Client: What is the target, and where does the binder sit on it?

Consultant: It is a redoxin domain-containing protein from Flavobacterium profundi, possibly just one domain. The binder, a nanobody, is modelled against a patch of strands bordered by loops and a helix. Every structure and effect on binding here is a prediction, presumably a reasonable guess, and none is measured.

Client: Here is the target sequence: MHSKMKNNFILVFLLCNFCWSQNFDEGTGLSKLNVGDTIPEFKFTNLEGHLINSTEYSGKYIYINFFATWCEPCIREMKLIEKDIWEIHKSNSNFIILSFGREDTDDDIKKFINQRKFTFPIFPDKDRTIYNLFAVSFIPRNYIINPEGIIIYSEGGFYKEEFEKMKEKLNLLLSK

And the starting nanobody: EVQLVESGGGLVQAGGSLRLSCVASGITISSHAMAWYRQPPGNERDWVATIKGGSTKYADSVKGRFTVSRDNAKNTLYLQMNSLEPEDTATYYCWDSWLDIWGQGTLVTVSS

Computed backbone of the complex, before any changes:
């Protein structure tokens, strides 16, 4: 008889009960980077062909969003990102949004921006080069990176309750 | 006022053990990802260990020697450090991911 009480500690069951949306990626291997990890330096090219290094954003809170132009849940989330995050915080010099279209081409992103009129920064990630640093599968995905490059928030999928928590977190961090 | 206060540092001989505590006030930490970092003298701050939910992660240099844990009833994060080496000498910092806040640190000195 293995120690049932030790194997059935409430803490163990409570930890398993935290398999709801925000913890679904943790321990599954679907997210390569997790809260507490430092993001690697990465480079990407904007729609005008200019090379951008992620270190240009050092010292800021960075909201990284991964989507695809065909992804309906991503688009619903991005409408909320525009209204409830970007419109509120876009003038804060300590904050930026970087949104990457996983496997979308330059033309896909150009058409998307023209059609949807989102005003936060949106970039192609046609070869998954940026996405593959962070995760294995699933979109949308959102990460918040602190000024030192540490991930302080990570969520896969779109869930309204998690969006509201993330919004509250950003409001607290950026209201200074 | 939200604060993280580390304690339990001190002077210890190589091979010894210490238990660090990080008491949170003004915030409940039970569901937060939290971490320990350390800054050796004259060097940059290094990640040591992270706890989130039931999952823990460790830097390669401390695996098998250090254990991070949390006592929700006491609102306290712990770092149990065993088999200490002189290279573990550093100021140890507690970090809370939700508010992105740090404690003031506690000095650990490991003598040979």
């Amino acid at each position: 008889m293995h120690s049932k009480m030790k194997n059935n500690f409430i803490l163990v069951f409570l930890l398993c009960n935290f398999c709801w949306s925000q913890n679904f990626d943790e321990g599954t291997g679907l997210s390569k980077l997790n809260v507490g990890d430092t993001i690697p330096e990465f480079k990407f090219t904007n729609l005008e062909g200019h090379l951008i290094n992620s270190t240009e954003y050092s010292g800021k809170y960075i909201y990284i969003n991964f989507f695809a132009t065909w992804c309906e849940p991503c688009i619903r989330e991005m409408k909320l990102i525009e209204k409830d995050i970007w419109e509120i915080h876009k003038s804060n010099s300590n904050f930026i949004i970087l949104s990457f279209g996983r496997e979308d081409t330059d033309d896909d992103i150009k058409k998307f921006i023209n059609q949807r009129k989102f005003t936060f920064p949106i970039f192609p990630d046609k070869d998954r080069t940026i996405y593959n640093l962070f995760a294995v599968s699933f979109i949308p995905r959102n990460y918040i990176i602190n000024p030192e490059g540490i991930i302080i928030y990570s969520e896969g999928g779109f869930y309204k309750e998690e969006f509201e928590k993330m919004k509250e977190k950003l409001n607290l961090l950026l209201s200074k | 006022e939200v604060q993280l206060v580390e304690s339990g540092g001190g002077l210890v001989q190589a091979g010894g053990s210490l238990r660090l505590s990080c008491v949170a006030s003004g915030i409940t930490i039970s569901s937060h990802a939290m971490a320990w970092y350390r800054q050796p003298p004259g060097n940059e701050r290094d990640w040591v260990a992270t706890i989130k939910g039931g999952s823990t992660k460790y830097a390669d240099s401390v695996k098998g020697r250090f254990t991070v844990s949390r006592d929700n009833a006491k609102n306290t994060l712990y770092l149990q450090m065993n088999s200490l080496e002189p290279e573990d000498t550093a100021t140890y910092y507690c970090w809370d991911s939700w508010l992105d806040i740090w404690g003031q640190g506690t000095l650990v000195t490991v003598s040979s």

How do they meet?

Consultant: Numbering runs sequentially along each chain, without an antibody scheme. The binder's A33, Y37, W95 and W102 cover a nonpolar patch formed by target V35, G36, I150 and I152. Binder R45 and K57 form salt bridges with target E148 and D37 respectively, while CDR3 reaches the helix. Each step is compared with the template, the best design so far.

Client: What does W98K do in CDR3?

Consultant: The calculation disfavors it. W98 lies against target K165 and K169. Lysine keeps the backbone hydrogen bond to K169 but loses that packing, and a new contact between binder L99 and target L172 does not compensate. A broad ring probably suits those lysines' hydrocarbon stems better than another positive charge does.

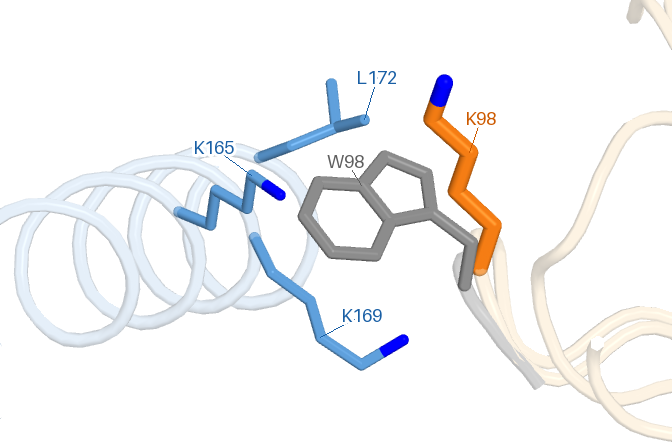
W98K near target K165, K169 and L172, with the old side chain gray, the new one orange and target residues blue. Dashes in these pictures mark polar contacts in a single prediction; the text goes by what most predictions agree on, which may be fewer bonds.

Client: And its neighbor, S97G?

Consultant: That mutation is strongly disfavored. S97 hydrogen bonds to target K169 through its backbone, and with glycine the nanobody cannot be reliably placed. Glycine could make the same bond, so the contacts do not explain this; extra loop flexibility might.

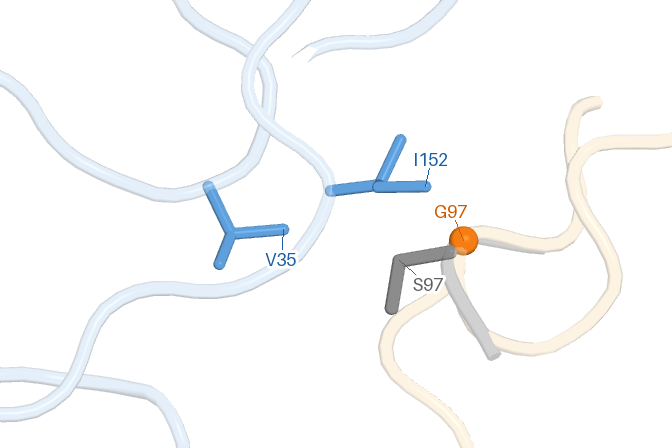
S97G beside target V35 and I152.

Client: What about H32Y in CDR1?

Consultant: It is strongly favored by the calculation and becomes the template. Histidine has no consistent target contact. Tyrosine rests against target V35, Y153 and E155, and hydrogen bonds to E155 and the S154 backbone. Its longer, hydroxyl-tipped side chain seems suited to reaching this strand. Binder K52 also gains contact with target V35 and a salt bridge to E155, and binder S97 meets target I152, although binder D100 loses its packing against target Y61.

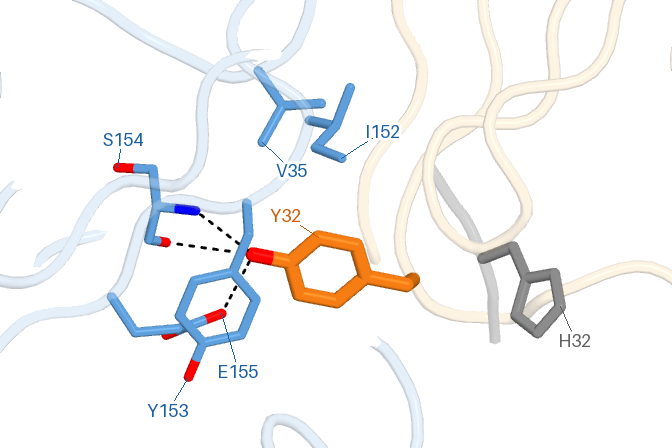
H32Y with target V35, I152, Y153, S154 and E155.

Client: How does Y32I/W95Y/D100G fare, spanning CDR1 and CDR3?

Consultant: It is heavily disfavored, and no trustworthy complex emerges. Isoleucine cannot make the side-chain hydrogen bonds of Y32, tyrosine shrinks the ring covering the target's nonpolar patch, and glycine removes the carboxylate facing target Y61 and N146. Any of these could matter.

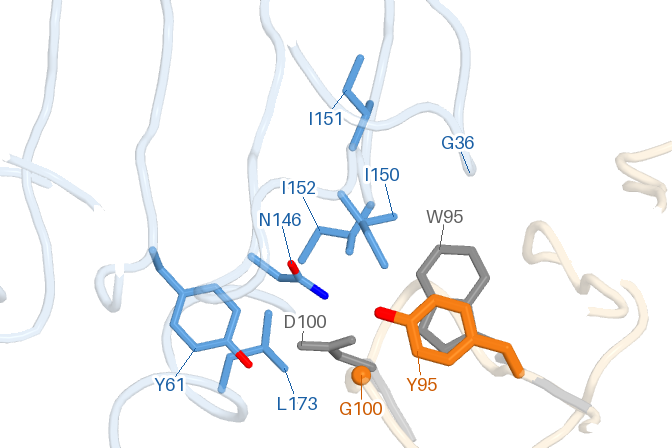
W95Y/D100G laid onto the earlier design's pose, near target Y61, N146, I150 and I152.

Client: And A33L/K52H/W98Q, one mutation in each CDR?

Consultant: The calculation strongly disfavors it. In the template, A33 touches target V35, K52 pairs with target E155, and W98 lies along the helix. The variant's placement is too uncertain to give new contacts. Crowding by leucine, a lost salt bridge and a missing ring are all plausible causes.

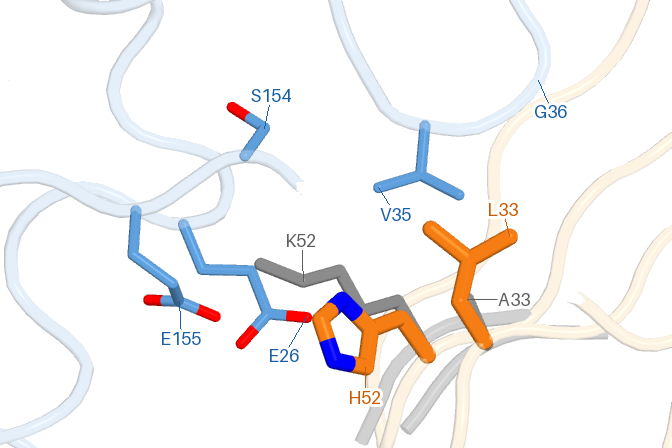
A33L/K52H superimposed on the earlier design's pose, with target E26, V35 and E155.

Client: What happens with S97T in CDR3?

Consultant: It is disfavored by a wide margin. Serine now sits against target I152 while bonding to K169, but threonine leaves no dependable arrangement. Its extra methyl group may crowd the site or strain the backbone. Together with glycine, this suggests a narrow tolerance for shape.

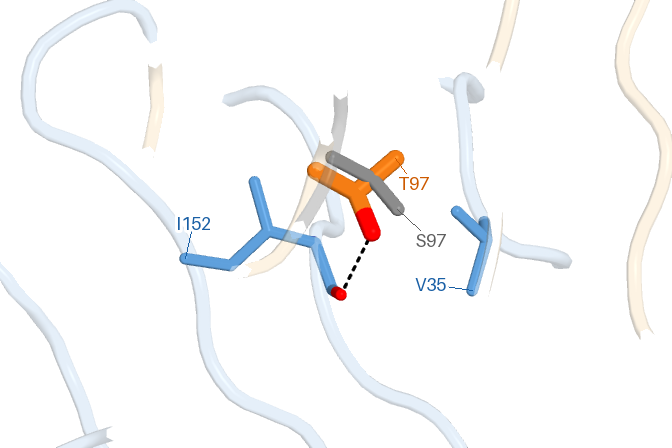
S97T next to target V35 and I152.

Client: What about K52S in CDR2 with L99K/D100H in CDR3?

Consultant: This step is strongly disfavored too, and the binding geometry is unresolved. Serine cannot replace the salt bridge to target E155, and histidine may not reproduce the bonds to target Y61 and N146. Binder L99 only grazes target K169, L173 and K176, but lysine there could be repelled. These effects cannot be separated.

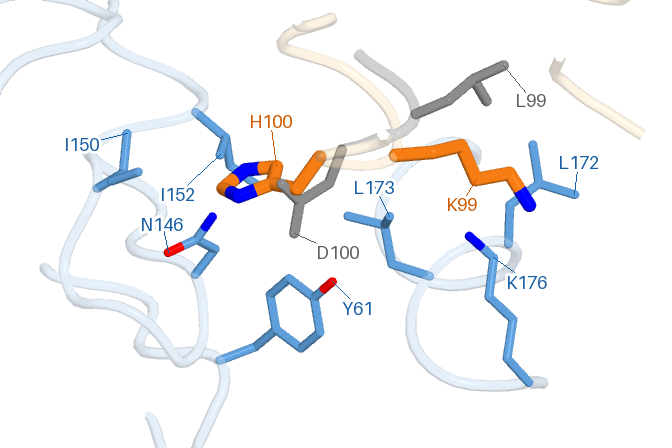
L99K/D100H placed on the earlier design's pose, near target Y61, N146, L173 and K176.

Client: And W95F/W98Q/L99Y, all within CDR3?

Consultant: The calculation heavily disfavors the set and finds no convincing placement. It reduces the ring over the target's nonpolar patch, removes the one against target K165 and K169, and adds bulk beside the helix. Losing W98 is a reasonable suspect given W98K, but nothing here isolates it.

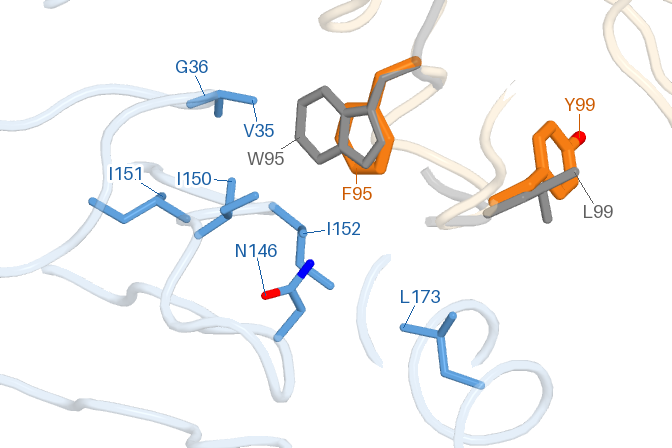
W95F/L99Y overlaid on the earlier design's pose, with target V35, I150, I152 and L173.

Client: What does S55H/K57R do in CDR2?

Consultant: The pair is favored, and both join H32Y in the template. Histidine contacts target E26, as serine does. Arginine keeps the salt bridge to target D37, while also leaning on N34 and hydrogen bonding to the V35 backbone. Its broad guanidinium group can serve several partners, which may explain the gain, though neither mutation is assessed alone.

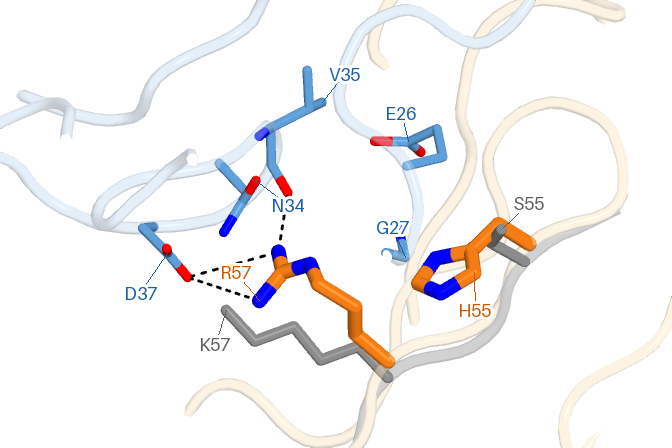
S55H/K57R with target E26, G27, N34, V35 and D37.

Client: How about S31Q/G54D/L99V, across the three CDRs?

Consultant: That is disfavored, so the template stands. Binder positions 31 and 54 have no lasting target contact before or after. Valine keeps the backbone hydrogen bond that L99 makes to target K176 in this template. The cost may be indirect: binder Y32 loses its bond to target E155, and binder K52 its contact with target V35.

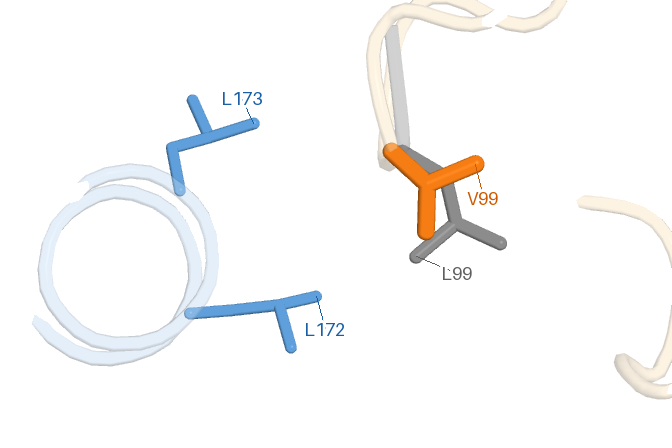
L99V near target L172 and L173.

Client: And H55Y in CDR2 with S97I/D100V in CDR3?

Consultant: It is strongly disfavored by the calculation, with no credible complex to inspect. Tyrosine changes the ring beside target E26, and valine lacks the polar group facing target Y61 and N146. Isoleucine, like threonine, branches close to the backbone and may fit poorly beside target I152.

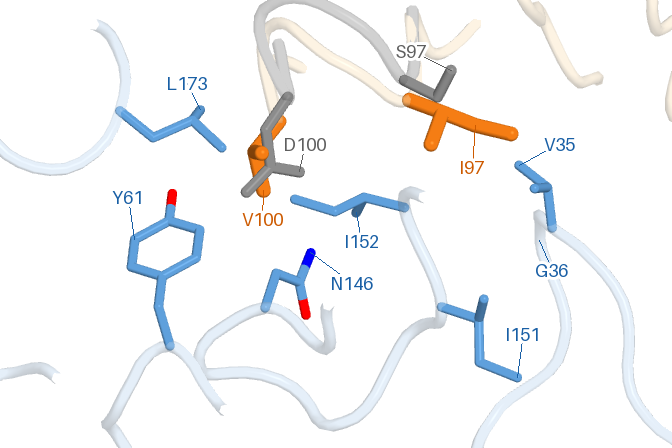
S97I/D100V set onto the earlier design's pose, near target V35, Y61, N146 and I152.

Client: What comes of Y32H/T50V, in CDR1 and CDR2?

Consultant: The calculation disfavors it sharply. Restoring histidine loses the contacts with target Y153, S154 and E155. Binder K52 also parts from target V35, and binder S97 from target I152. Position 50 only brushes the target with either side chain, so this looks mainly like H32Y in reverse.

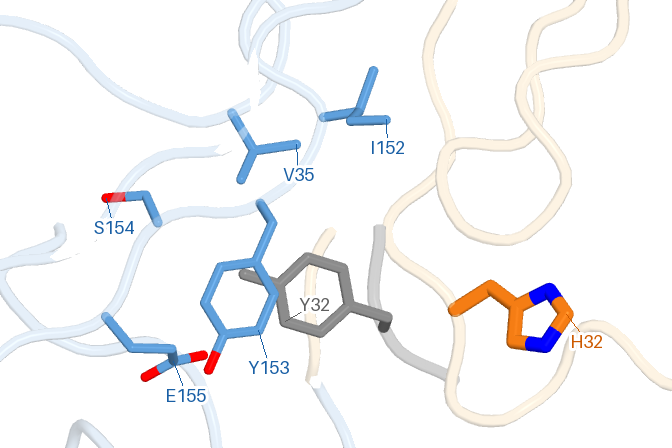
Y32H beside target V35, I152, Y153, S154 and E155.

Client: And Y32M alone?

Consultant: Methionine is strongly disfavored as well. It holds none of tyrosine's contacts with the strand. Binder K52 loses its packing with target E26 and V35, and binder S97 with target I152, although binder W98 gains target E168 and L172. Hydrophobic length apparently cannot substitute for a rigid ring carrying a hydroxyl.

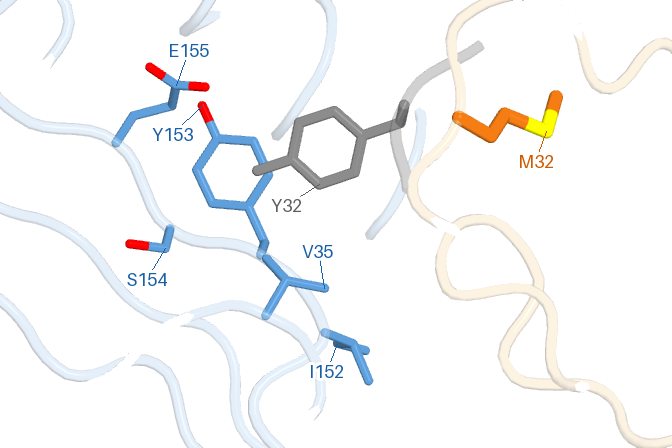
Y32M with target V35, I152, Y153, S154 and E155.

Client: What about T50D/G53S in CDR2 with I101Q in CDR3?

Consultant: The combination is heavily disfavored, and the nanobody's position becomes uncertain. The original residues only skim the target: T50 at V35 and G36, G53 at N23, and I101 at K176. Such light contacts explain little, though burying aspartate's charge beside a nonpolar loop segment could be costly.

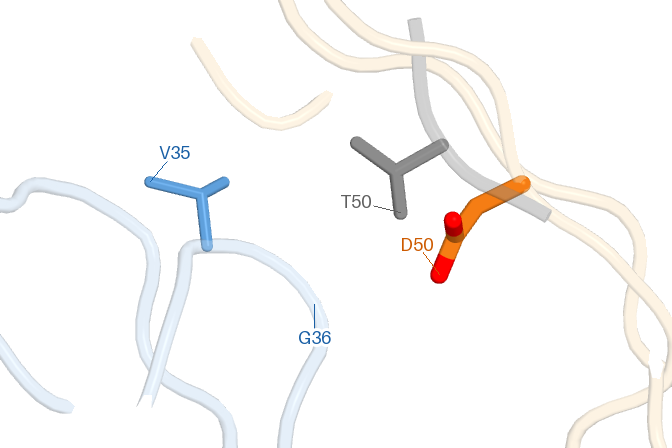
T50D next to target V35 and G36.

Client: How does Y32N/K52I/L99Y fare, changing each CDR?

Consultant: The calculation strongly disfavors it. Asparagine, probably too short, makes no regular contact with the target strand. Isoleucine gives up the salt bridge to target E155 and only grazes E26. Y99 settles against target L172 in place of the backbone bond to K176, but that does not rescue the set.

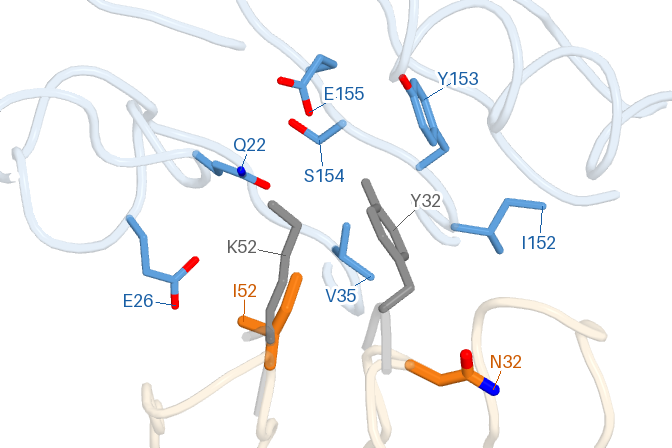
Y32N/K52I near target E26, V35, Y153, S154 and E155.

Client: And G53L in CDR2 with W95F/S97A in CDR3?

Consultant: This step is favored by the calculation and becomes the template. Leucine makes fuller contact with target N23 than glycine does. Phenylalanine keeps target I152 but gives up V35, G36 and I150. Alanine preserves both the I152 contact and the backbone bond to target K169, so serine's hydroxyl appears dispensable.

Elsewhere, binder W47 meets target G36, and binder T50 and K52 gain hydrogen bonds to the backbones of target V35 and S154 respectively. A smaller ring might let the surfaces settle closer, but the credit belongs to the whole set. W95F also occurs in a disfavored combination, so its partners seem to matter.

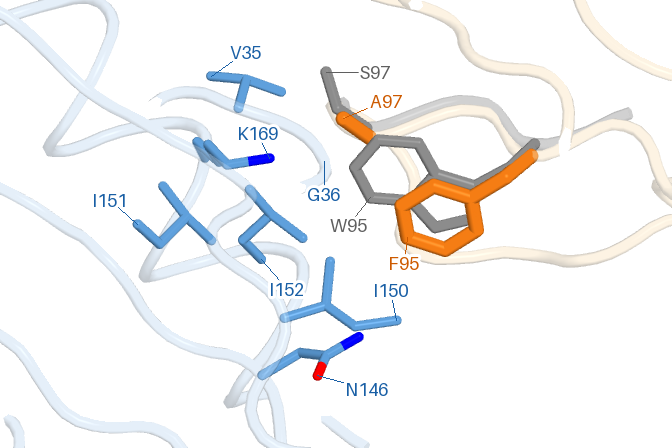
W95F/S97A with target V35, G36, I150, I152 and K169.

Client: Which design is best overall?

Consultant: The one carrying H32Y/G53L/S55H/K57R/W95F/S97A. It is strongly favored over the start, and its interface is predicted with confidence. Its sequence is: EVQLVESGGGLVQAGGSLRLSCVASGITISSYAMAWYRQPPGNERDWVATIKLGHTRYADSVKGRFTVSRDNAKNTLYLQMNSLEPEDTATYYCFDAWLDIWGQGTLVTVSS

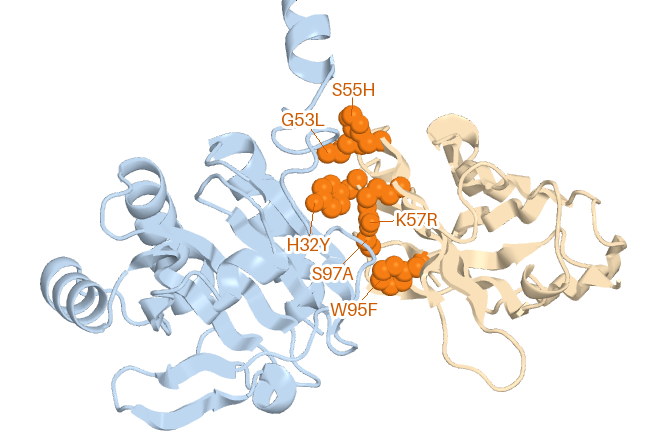
The whole final complex, with the target pale blue, the binder pale orange and side chains that differ from the start as orange spheres.

Client: What does this target want from a binder?

Consultant: The predictions most clearly favor tyrosine at binder position 32, bonding to target S154 and E155. They also favor positive side chains facing the acidic residues: K52 toward target E26 and E155, and R57 toward target D37. H55, R57, L53, F95 and A97 are supported only as parts of groups.

In CDR3, the favored designs have an aromatic ring at 95 against target I152, serine or alanine at 97, tryptophan at 98 along the helix lysines, and aspartate at 100 facing target Y61 and N146, though that aspartate is never changed alone. Framework Y37, R45 and W102 also contact the target, but no step varies them.

For predicted binding, avoid replacing Y32, putting glycine or a beta-branched residue at 97, or trading W98 for a charged or polar chain. Combinations that remove K52 or D100 are consistently disfavored too.